Biochemist: The target is YtrA, an HTH-type transcriptional repressor from Actinomycetes, possibly shown here as a single domain: MDPEPGYRIDPGSATPPYEQLRAEIVRRAVDGELSVGARLPTVRALAEQAGVAVNTVARAYRELEGDGVIETRGRAGSFVAAQDDVPASLRAAAVAYAGLAGRLGVPAAEARRVVDEALAAGQPTGRPSGRPTGRPTGRPTG
The binder is a nanobody, and this is the design we start from: DVQLQASGGGSVQAGGSLRLSCVASQNINNFMFVGWYRQVPGSQRERVALILKRSIMYAGSVEGRFTISRDNAKNSIYLQMNNLKPEDSAVYYCRASSKSSYWGQGTQVTVSS

Backbone model:
């Protein structure tokens, strides 16, 4: 039986177990073997799979989060972090939108189309600030 | 269109030292990580050292002998390699990565016994 793709710890190594886990997750993330947004195992599940203490995995995950390799989304779990400059507020809005689309049963393609339409409609000649959403219409003055 | 220019390779006897340099065309603080990889012909590139946001990582085979560092004012990444061994012989590539990954052209390190 091949222990890949699980995580393997070498108890004979001078490298501490938490560092072995951290290094392997970093390697998979930076080499593209773990996709952006991929869900990591729970701390408990990984600890059981790798044969290490829960605290060992928890430490590895904290360090990975501190380095920006993973992010934690509360009860949803831990995920490989997006490597972009999207503002946190914009990301939060996108997650909320995806959740709404899911609850309404809206397919992803349709949800993307709705966002595309909203973005297109929101392209003003200047920043809107209380202006009606209708297009400006100039009348010749005479 | 980030450019990385690696240099500092050469030939050295076992036990010797070399310092590799990599100059980036833009501010290296713009990247999630920077680092050095190496490749022996016929093998995959292997990670040697990375600088992340809050930590530095080394391959086990070089820990204690190699030191990675950076100089933000010069947009440069360095690899100080001490106590070199013949198995350290490889082409060394610097890497800088965010959404996309950028690589230097490589610099040859040859360690003779």
């Amino acid at each position: 039986m091949d222990p890949e793709p699980g995580y393997r710890i070498d108890p004979g190594s001078a490298t501490p177990p938490y560092e072995q886990l951290r290094a392997e997750i970093v390697r998979r993330a930076v080499d593209g073997e773990l996709s952006v947004g991929a869900r990591l195992p729970t701390v408990r599940a990984l600890a059981e799979q790798a044969g290490v203490a829960v605290n060992t995995v928890a430490r590895a995950y904290r360090e990975l989060e501190g380095d920006g390799v993973i992010e934690t989304r509360g009860r949803a779990g831990s995920f490989v972090a997006a490597q972009d400059d999207v503002p946190a507020s914009l990301r939060a809005a996108a997650v909320a939108y995806a959740g709404l689309a899911g609850r309404l049963g809206v397919p992803a393609a349709e949800a993307r189309r709705v966002v595309d339409e909203a973005l297109a409609a929101g392209q003003p000649t200047g920043r809107p600030s209380g202006r009606p959403t209708g297009r400006p219409t100039g009348r010749p003055t005479g | 269109d980030v450019q990385l220019q690696a240099s500092g390779g050469g030939s050295v006897q076992a036990g010797g030292s070399l310092r590799l340099s990599c100059v980036a065309s833009q501010n290296i603080n713009n990247f999630m990580f920077v680092g050095w990889y190496r490749q022996v012909p016929g093998s995959q590139r292997e990670r040697v050292a990375l600088i992340l946001k809050r930590s530095i990582m080394y391959a086990g085979s070089v820990e204690g002998r190699f030191t990675i560092s950076r100089d933000n004012a010069k947009n440069s990444i360095y690899l100080q390699m001490n106590n070199l061994k013949p198995e350290d012989s490889a082409v060394y590539y610097c890497r800088a990565s965010s959404k996309s990954s950028y690589w230097g052209q490589g610099t040859q390190v040859t360690v003779s016994s």
Residues are counted straight along each chain, not by an antibody scheme. Where on the target does the nanobody sit?

Structural biologist: On a patch formed by target helices carrying Glu19, Arg22, Ala23, Val26, Ala29, Val30 and Asp31, with a neighbouring stretch from Gly66 to Val69 and a loop around Gln83. It mixes greasy residues with charged ones. Everything here, poses and binding effects alike, is computed, and none of it has been measured.

In the starting design, the binder's first loop (CDR1) puts Met32 on Gln83 and Phe33 on Val30. In the second (CDR2), Leu52 and Lys53 lie against Asp67, Arg54 rests on Gly66, Ser55 hydrogen-bonds to Arg22 and Asp67, and Met57 covers Arg22, Ala23 and Val26. From the third (CDR3), Arg95 forms a salt bridge with Asp31 and a hydrogen bond to the backbone of Val30.

Biochemist: Step one touches all three loops: M32I, S55Q and R95F. What happens?

Structural biologist: A large predicted loss, so the parent stays as it is. The model no longer places the variant reliably, which leaves no new contacts to compare. Before, Met32 touched Gln83, Ser55 bonded to Arg22 and Asp67, and Arg95 paired with Asp31. Phenylalanine cannot replace arginine's charge opposite Asp31, which may contribute, but the three substitutions cannot be separated.

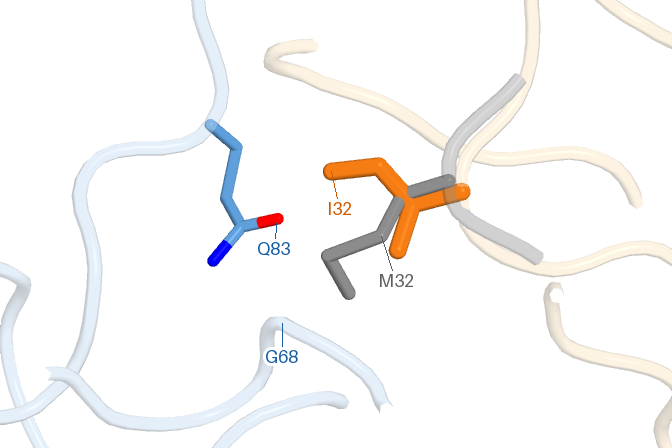
M32I near target residues Gly68 and Gln83, with the old side chain gray, the new one orange, the target's residues blue, and the variant laid onto the earlier design's pose. The close-ups each come from a single predicted structure, whose polar contacts are dashed; only those that persist from model to model count as bonds in the text.

Biochemist: Step two stays in CDR2, with L50V, K53N and M57K. How does that fare?

Structural biologist: Predicted binding is greatly reduced, and the parent is kept. In the parent, Leu50 only grazes Val26, Lys53 lies on Asp67, and Met57 covers Arg22, Ala23 and Val26. The variant has no dependable pose. M57K puts a positive charge where a greasy side chain sat beside the target's Arg22, a plausible source of trouble, though not one this trio can prove.

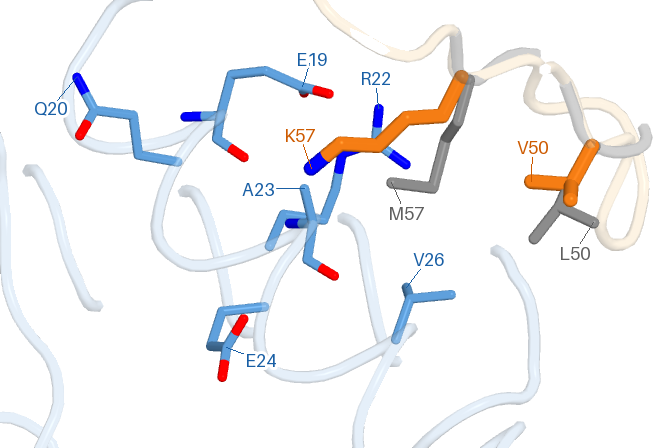
M57K and L50V near target residues Glu19, Gln20, Arg22, Ala23, Glu24 and Val26, with the variant laid onto the earlier design's pose.

Biochemist: Step three is F33G with L52G. What do two glycines do here?

Structural biologist: Predicted affinity falls, and the parent remains. Phe33 had been packed against Val30 and Leu52 against Asp67. Glycine has no side chain to fill either place, which probably matters, since the model cannot settle the variant on the target. Which of the two costs more is unknown.

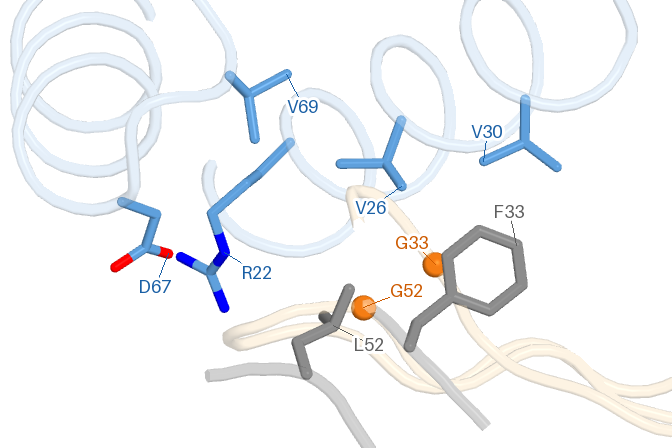
L52G and F33G near target residues Arg22, Val26, Val30, Asp67 and Val69.

Biochemist: Step four pairs I28V with M32N, both in CDR1. What is the result?

Structural biologist: Predicted binding is improved, and both substitutions enter the parent. Residue 28 has no steady target contact before or after. Asn32 still packs on Gln83, as Met32 did. A polar side chain may suit polar Gln83 better, but the contact list barely changes, and the pair cannot be split.

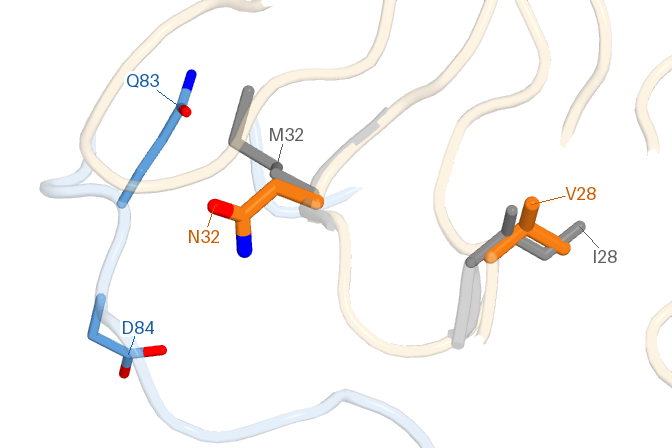
M32N and I28V near target residues Gln83 and Asp84, with the old binder laid onto the new pose.

Biochemist: On that parent, step five makes F33Y and K53R. Both look conservative. Are they?

Structural biologist: Not in the prediction: the loss is large, and the parent is unchanged. Phe33 packs on Val30 and Lys53 on Asp67, and the variant gives no trustworthy pose. K53R keeps the positive charge near Asp67, so lost charge is not the explanation. The hydroxyl that tyrosine brings close to greasy Val30 is a possible one.

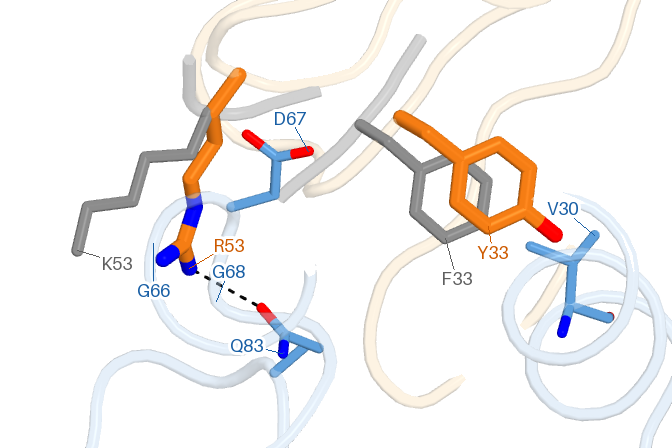
K53R and F33Y near target residues Val30, Gly66, Asp67, Gly68 and Gln83.

Biochemist: Step six combines N30L in CDR1 with R54Y in CDR2. What does the model say?

Structural biologist: Predicted affinity falls sharply, so neither is kept. Asn30 had touched the target's Pro87. Arg54 had done more: its side chain hydrogen-bonds to the backbone of Gly66, and its own backbone bonds to Asp67. The variant's placement is unreliable. Tyrosine lacks arginine's positive charge, which may count beside Asp67, though N30L could share the blame.

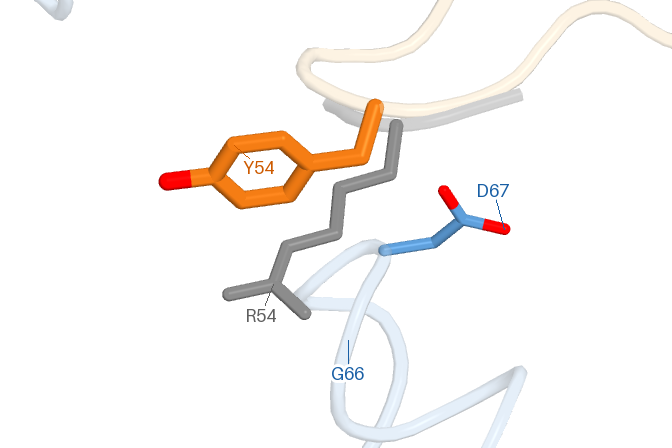
R54Y near target residues Gly66 and Asp67, with the variant laid onto the earlier design's pose.

Biochemist: Step seven is L52F, together with S98A in CDR3. Does a larger ring at position 52 find more to hold?

Structural biologist: It does, yet predicted binding is reduced and the parent stands. The binder shifts, and Phe52 now packs on Val26, Ala29, Val30 and Val69 instead of Asp67. Ala98 loses a faint contact with Gln83, Asp84 and Asp85. Elsewhere, binder Tyr37 loses its hydrogen bond to Asp31, Lys53 moves from Asp67 to Gly68 and Val69, and Arg54 leaves Gly66 but gains a backbone-to-backbone bond with Asp67. The greasy contact may not repay the polar ones lost.

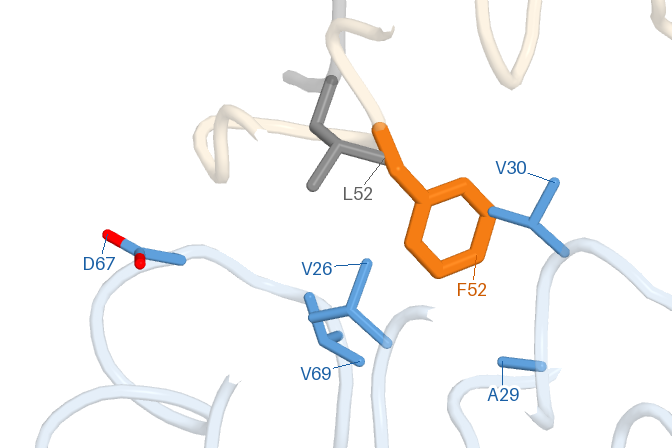
L52F near target residues Val26, Ala29, Val30, Asp67 and Val69.

Biochemist: Step eight tries L52M with S55Y. How does it compare with the parent?

Structural biologist: There is a predicted gain, and both join the parent. The binder shifts again, with Met52 on Val26, Ala29 and Val69. Tyr55 gives up serine's bonds to Arg22 and Asp67, but hydrogen-bonds to Glu19 and packs on Glu19, Arg22, Val26 and Asp67. Asn30 also gains a bond from its backbone to Gln83, and Lys53 touches Gly68. The contacts lost by Tyr37, Lys53 and Arg54 match those lost in step seven, so they do not doom a design by themselves. Tyrosine's ring and hydroxyl together may suit this mixed patch, though L52M came with it.

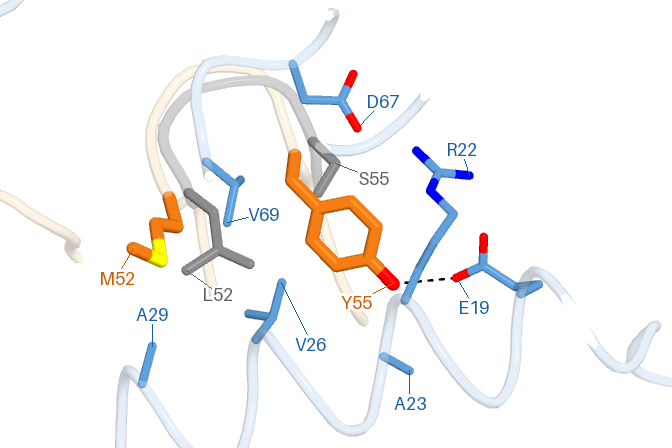
S55Y and L52M near target residues Glu19, Arg22, Ala23, Val26, Ala29, Asp67 and Val69, with the old binder laid onto the new pose.

Biochemist: Step nine changes N30S, K53G and S97N, one in each loop. What follows?

Structural biologist: Predicted affinity rises, and all three are carried forward, although the visible contacts thin out. Ser30 barely meets Gln83, where Asn30 had a backbone hydrogen bond. Gly53 only brushes Asp67 and Gly68, whereas Lys53 packed on Gly68 and bonded to the backbone of Ala82. Met52 lets go of Val26, and residue 97 has no steady contact either way. The contacts do not explain this gain.

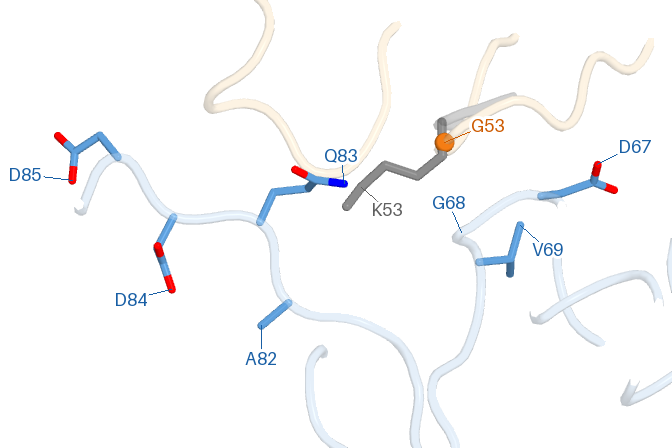
K53G near target residues Asp67, Gly68, Val69, Ala82, Gln83, Asp84 and Asp85.

Biochemist: Step ten sets S30T, F33V and R95A on the new parent. What is the outcome?

Structural biologist: A large predicted loss, so the parent holds. Ser30 contributed little, Phe33 packed on Val30, and Arg95 hydrogen-bonded to Val30's backbone. No reliable pose remains. F33V stays greasy but gives up the aromatic ring, so greasiness alone may not be enough against Val30. The other two substitutions keep that tentative.

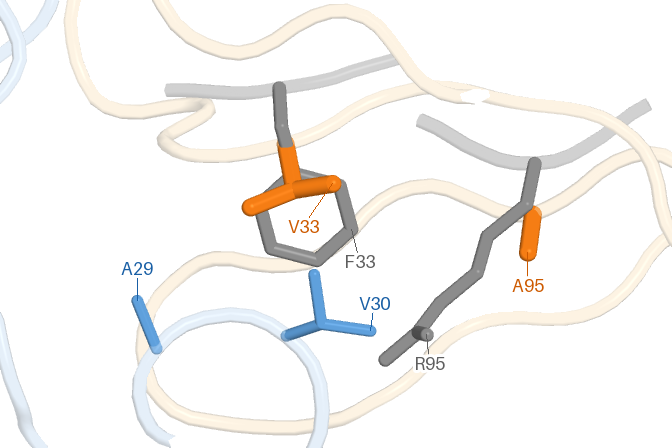
F33V and R95A near target residues Ala29 and Val30.

Biochemist: Step eleven brings F31I, N32H and M52R. Where does that leave us?

Structural biologist: With the same parent, because predicted binding is greatly reduced. Phe31 only skims Gln83, Asn32 now packs on Val36, and Met52 sits on Ala29 and Val69. The model finds no stable placement for the variant. M52R sets a charge against two nonpolar residues, a likely strain, but not an isolated one.

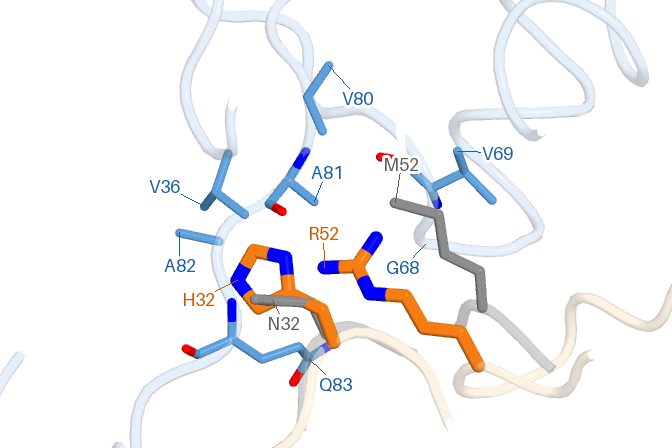
M52R and N32H near target residues Val36, Gly68, Val69, Val80, Ala81, Ala82 and Gln83, with the variant laid onto the earlier design's pose.

Biochemist: Step twelve is a single substitution, S101D in CDR3. What does it do?

Structural biologist: Predicted binding is improved, and S101D joins the parent. As it is the only change, the gain is its own. Yet neither Ser101 nor Asp101 has a steady target contact. The one difference is elsewhere, where Asn32 gains a hydrogen bond to the backbone of Gln83. How residue 101 brings that about is not evident from the contacts.

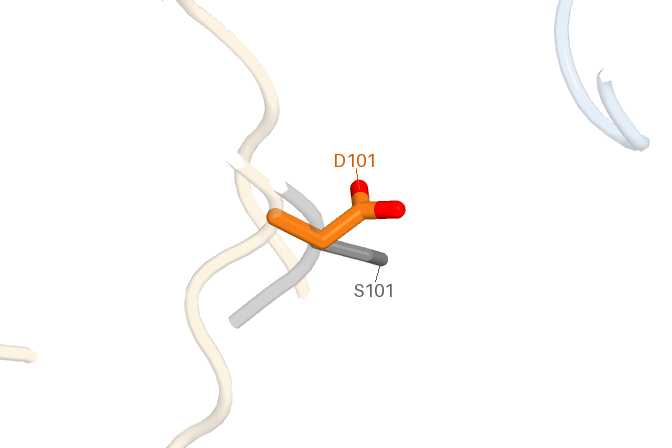
S101D, with no target residue close enough to be drawn.

Biochemist: Step thirteen returns to F33Y, now beside M52I. Does the new parent accept it?

Structural biologist: No, the predicted loss is large and the parent is retained. Phe33 was on Val30 and Met52 on Ala29 and Val69, and the variant cannot be placed with confidence. Isoleucine is as greasy as methionine but branched, so shape may matter at position 52. F33Y could equally be responsible.

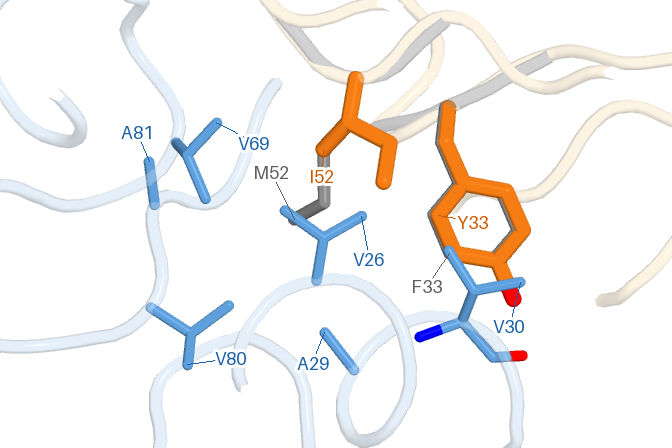
M52I and F33Y near target residues Val26, Ala29, Val30, Val69, Val80 and Ala81, with the variant laid onto the earlier design's pose.

Biochemist: Step fourteen replaces two arginines, with R54N and R95W. What is predicted?

Structural biologist: Predicted affinity drops steeply, and both arginines stay in the parent. Arg54 bonds to the backbone of Gly66, shares a backbone-to-backbone bond with Asp67 and packs on it, while Arg95 bonds to the backbone of Val30. The variant has no convincing pose. Losing arginine's charge beside Asp67 may hurt, as it may have with R54Y, but here too there was a partner.

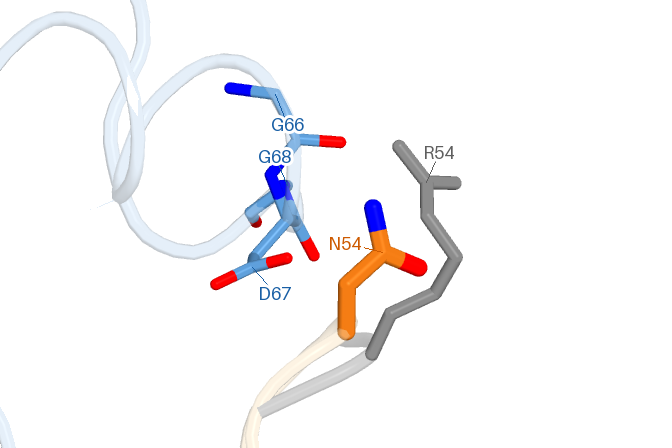
R54N near target residues Gly66, Asp67 and Gly68, with the variant laid onto the earlier design's pose.

Biochemist: Step fifteen makes F31L, F33Y and G53Q. What becomes of the contacts?

Structural biologist: Predicted binding is reduced, so the parent does not change, even though contacts increase. Leu31 still skims Gln83 and Tyr33 still packs on Val30. Gln53 packs on Gly68 and hydrogen-bonds to Gln83, Asn32 also touches Gln83, and Met52 regains Val26. The list does not show why this is worse. A hydroxyl unwelcome near Val30 would fit all three trials of F33Y, but none tests it alone.

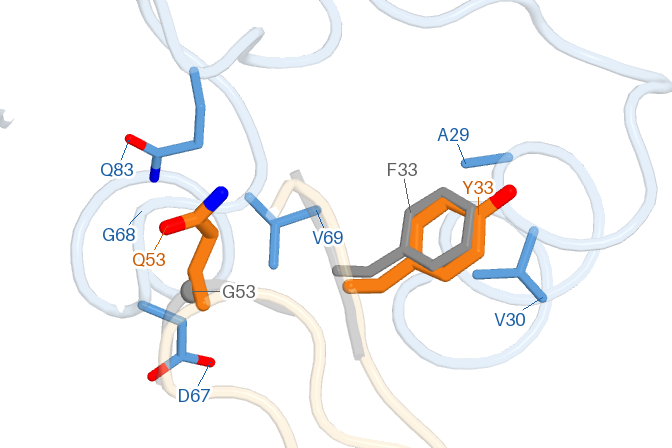
G53Q and F33Y near target residues Ala29, Val30, Asp67, Gly68, Val69 and Gln83.

Biochemist: Step sixteen keeps F31L and adds Y55R. Can arginine serve next to Glu19?

Structural biologist: Apparently not in this pairing: the predicted loss is large and the parent stays. Tyr55 hydrogen-bonds to Glu19 and packs on Glu19, Arg22, Val26 and Asp67, and the variant's pose is unreliable. Arginine could attract Glu19 but would also repel Arg22, and it lacks the aromatic ring. F31L may contribute as well.

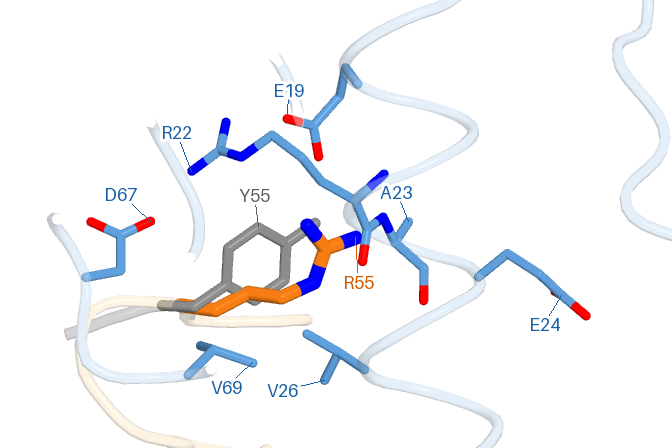
Y55R near target residues Glu19, Arg22, Ala23, Glu24, Val26, Asp67 and Val69, with the variant laid onto the earlier design's pose.

Biochemist: Step seventeen is L50I with R95Q. What changes?

Structural biologist: Predicted binding is essentially unchanged, so the parent is kept. Ile50 packs on Val30 just as Leu50 did. Gln95 loses arginine's hydrogen bond to the backbone of Val30, and Met57 loses Ala23. That bond may therefore matter little in this parent, where Arg95 no longer shows its original salt bridge with Asp31, unless L50I offsets its loss.

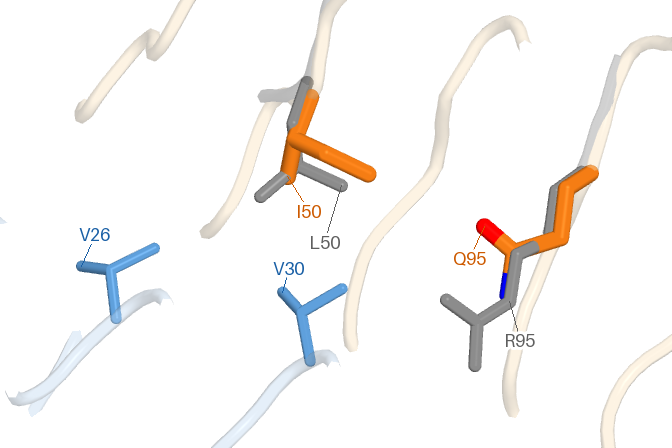
L50I and R95Q near target residues Val26 and Val30.

Biochemist: Which design stands at the end, and what separates it from the start?

Structural biologist: The parent set at step twelve is the overall best, with a large predicted gain over the start and a confidently modelled interface. It carries I28V, N30S, M32N, L52M, K53G, S55Y, S97N and S101D: DVQLQASGGGSVQAGGSLRLSCVASQNVNSFNFVGWYRQVPGSQRERVALIMGRYIMYAGSVEGRFTISRDNAKNSIYLQMNNLKPEDSAVYYCRANSKSDYWGQGTQVTVSS

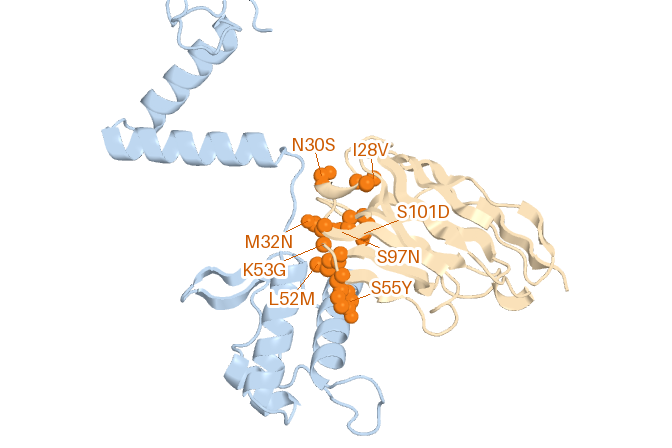
The whole final complex, with the target pale blue, the binder pale orange, and the side chains that differ from the start shown as orange spheres.

Biochemist: So what does this target want from a binder?

Structural biologist: The predictions favor a greasy core with polar contacts around it. Phenylalanine at 33 faces Val30, and glycine, valine and tyrosine there all came with losses. At 52, methionine suits Ala29 and Val69, while glycine, phenylalanine, arginine and isoleucine appeared only in weaker designs. Leucine at 50 also meets Val30, and isoleucine seems tolerated. Met57 covers Ala23 and Val26, and lysine there accompanied a large loss.

Around that core, Tyr55 serves Glu19 and Arg22 better than glutamine or arginine appeared to. Arg54 is worth keeping beside Gly66 and Asp67, as both replacements went with large losses. Asn32 reaches Val36 and the backbone of Gln83, whereas isoleucine and histidine fared badly in company. Framework Arg47 forms a salt bridge with Asp31 in the final model and was never varied.

Position 53 does well as glycine, and extra contacts from glutamine brought no gain. Position 95 is less clear: glutamine was neutral, but phenylalanine, alanine and tryptophan sat in much weaker designs. What to avoid is a positive charge at 52, 55 or 57, or an emptied core. Most of these lessons come from combined substitutions and deserve testing one at a time. Only S101D stands alone, and its benefit is still unexplained.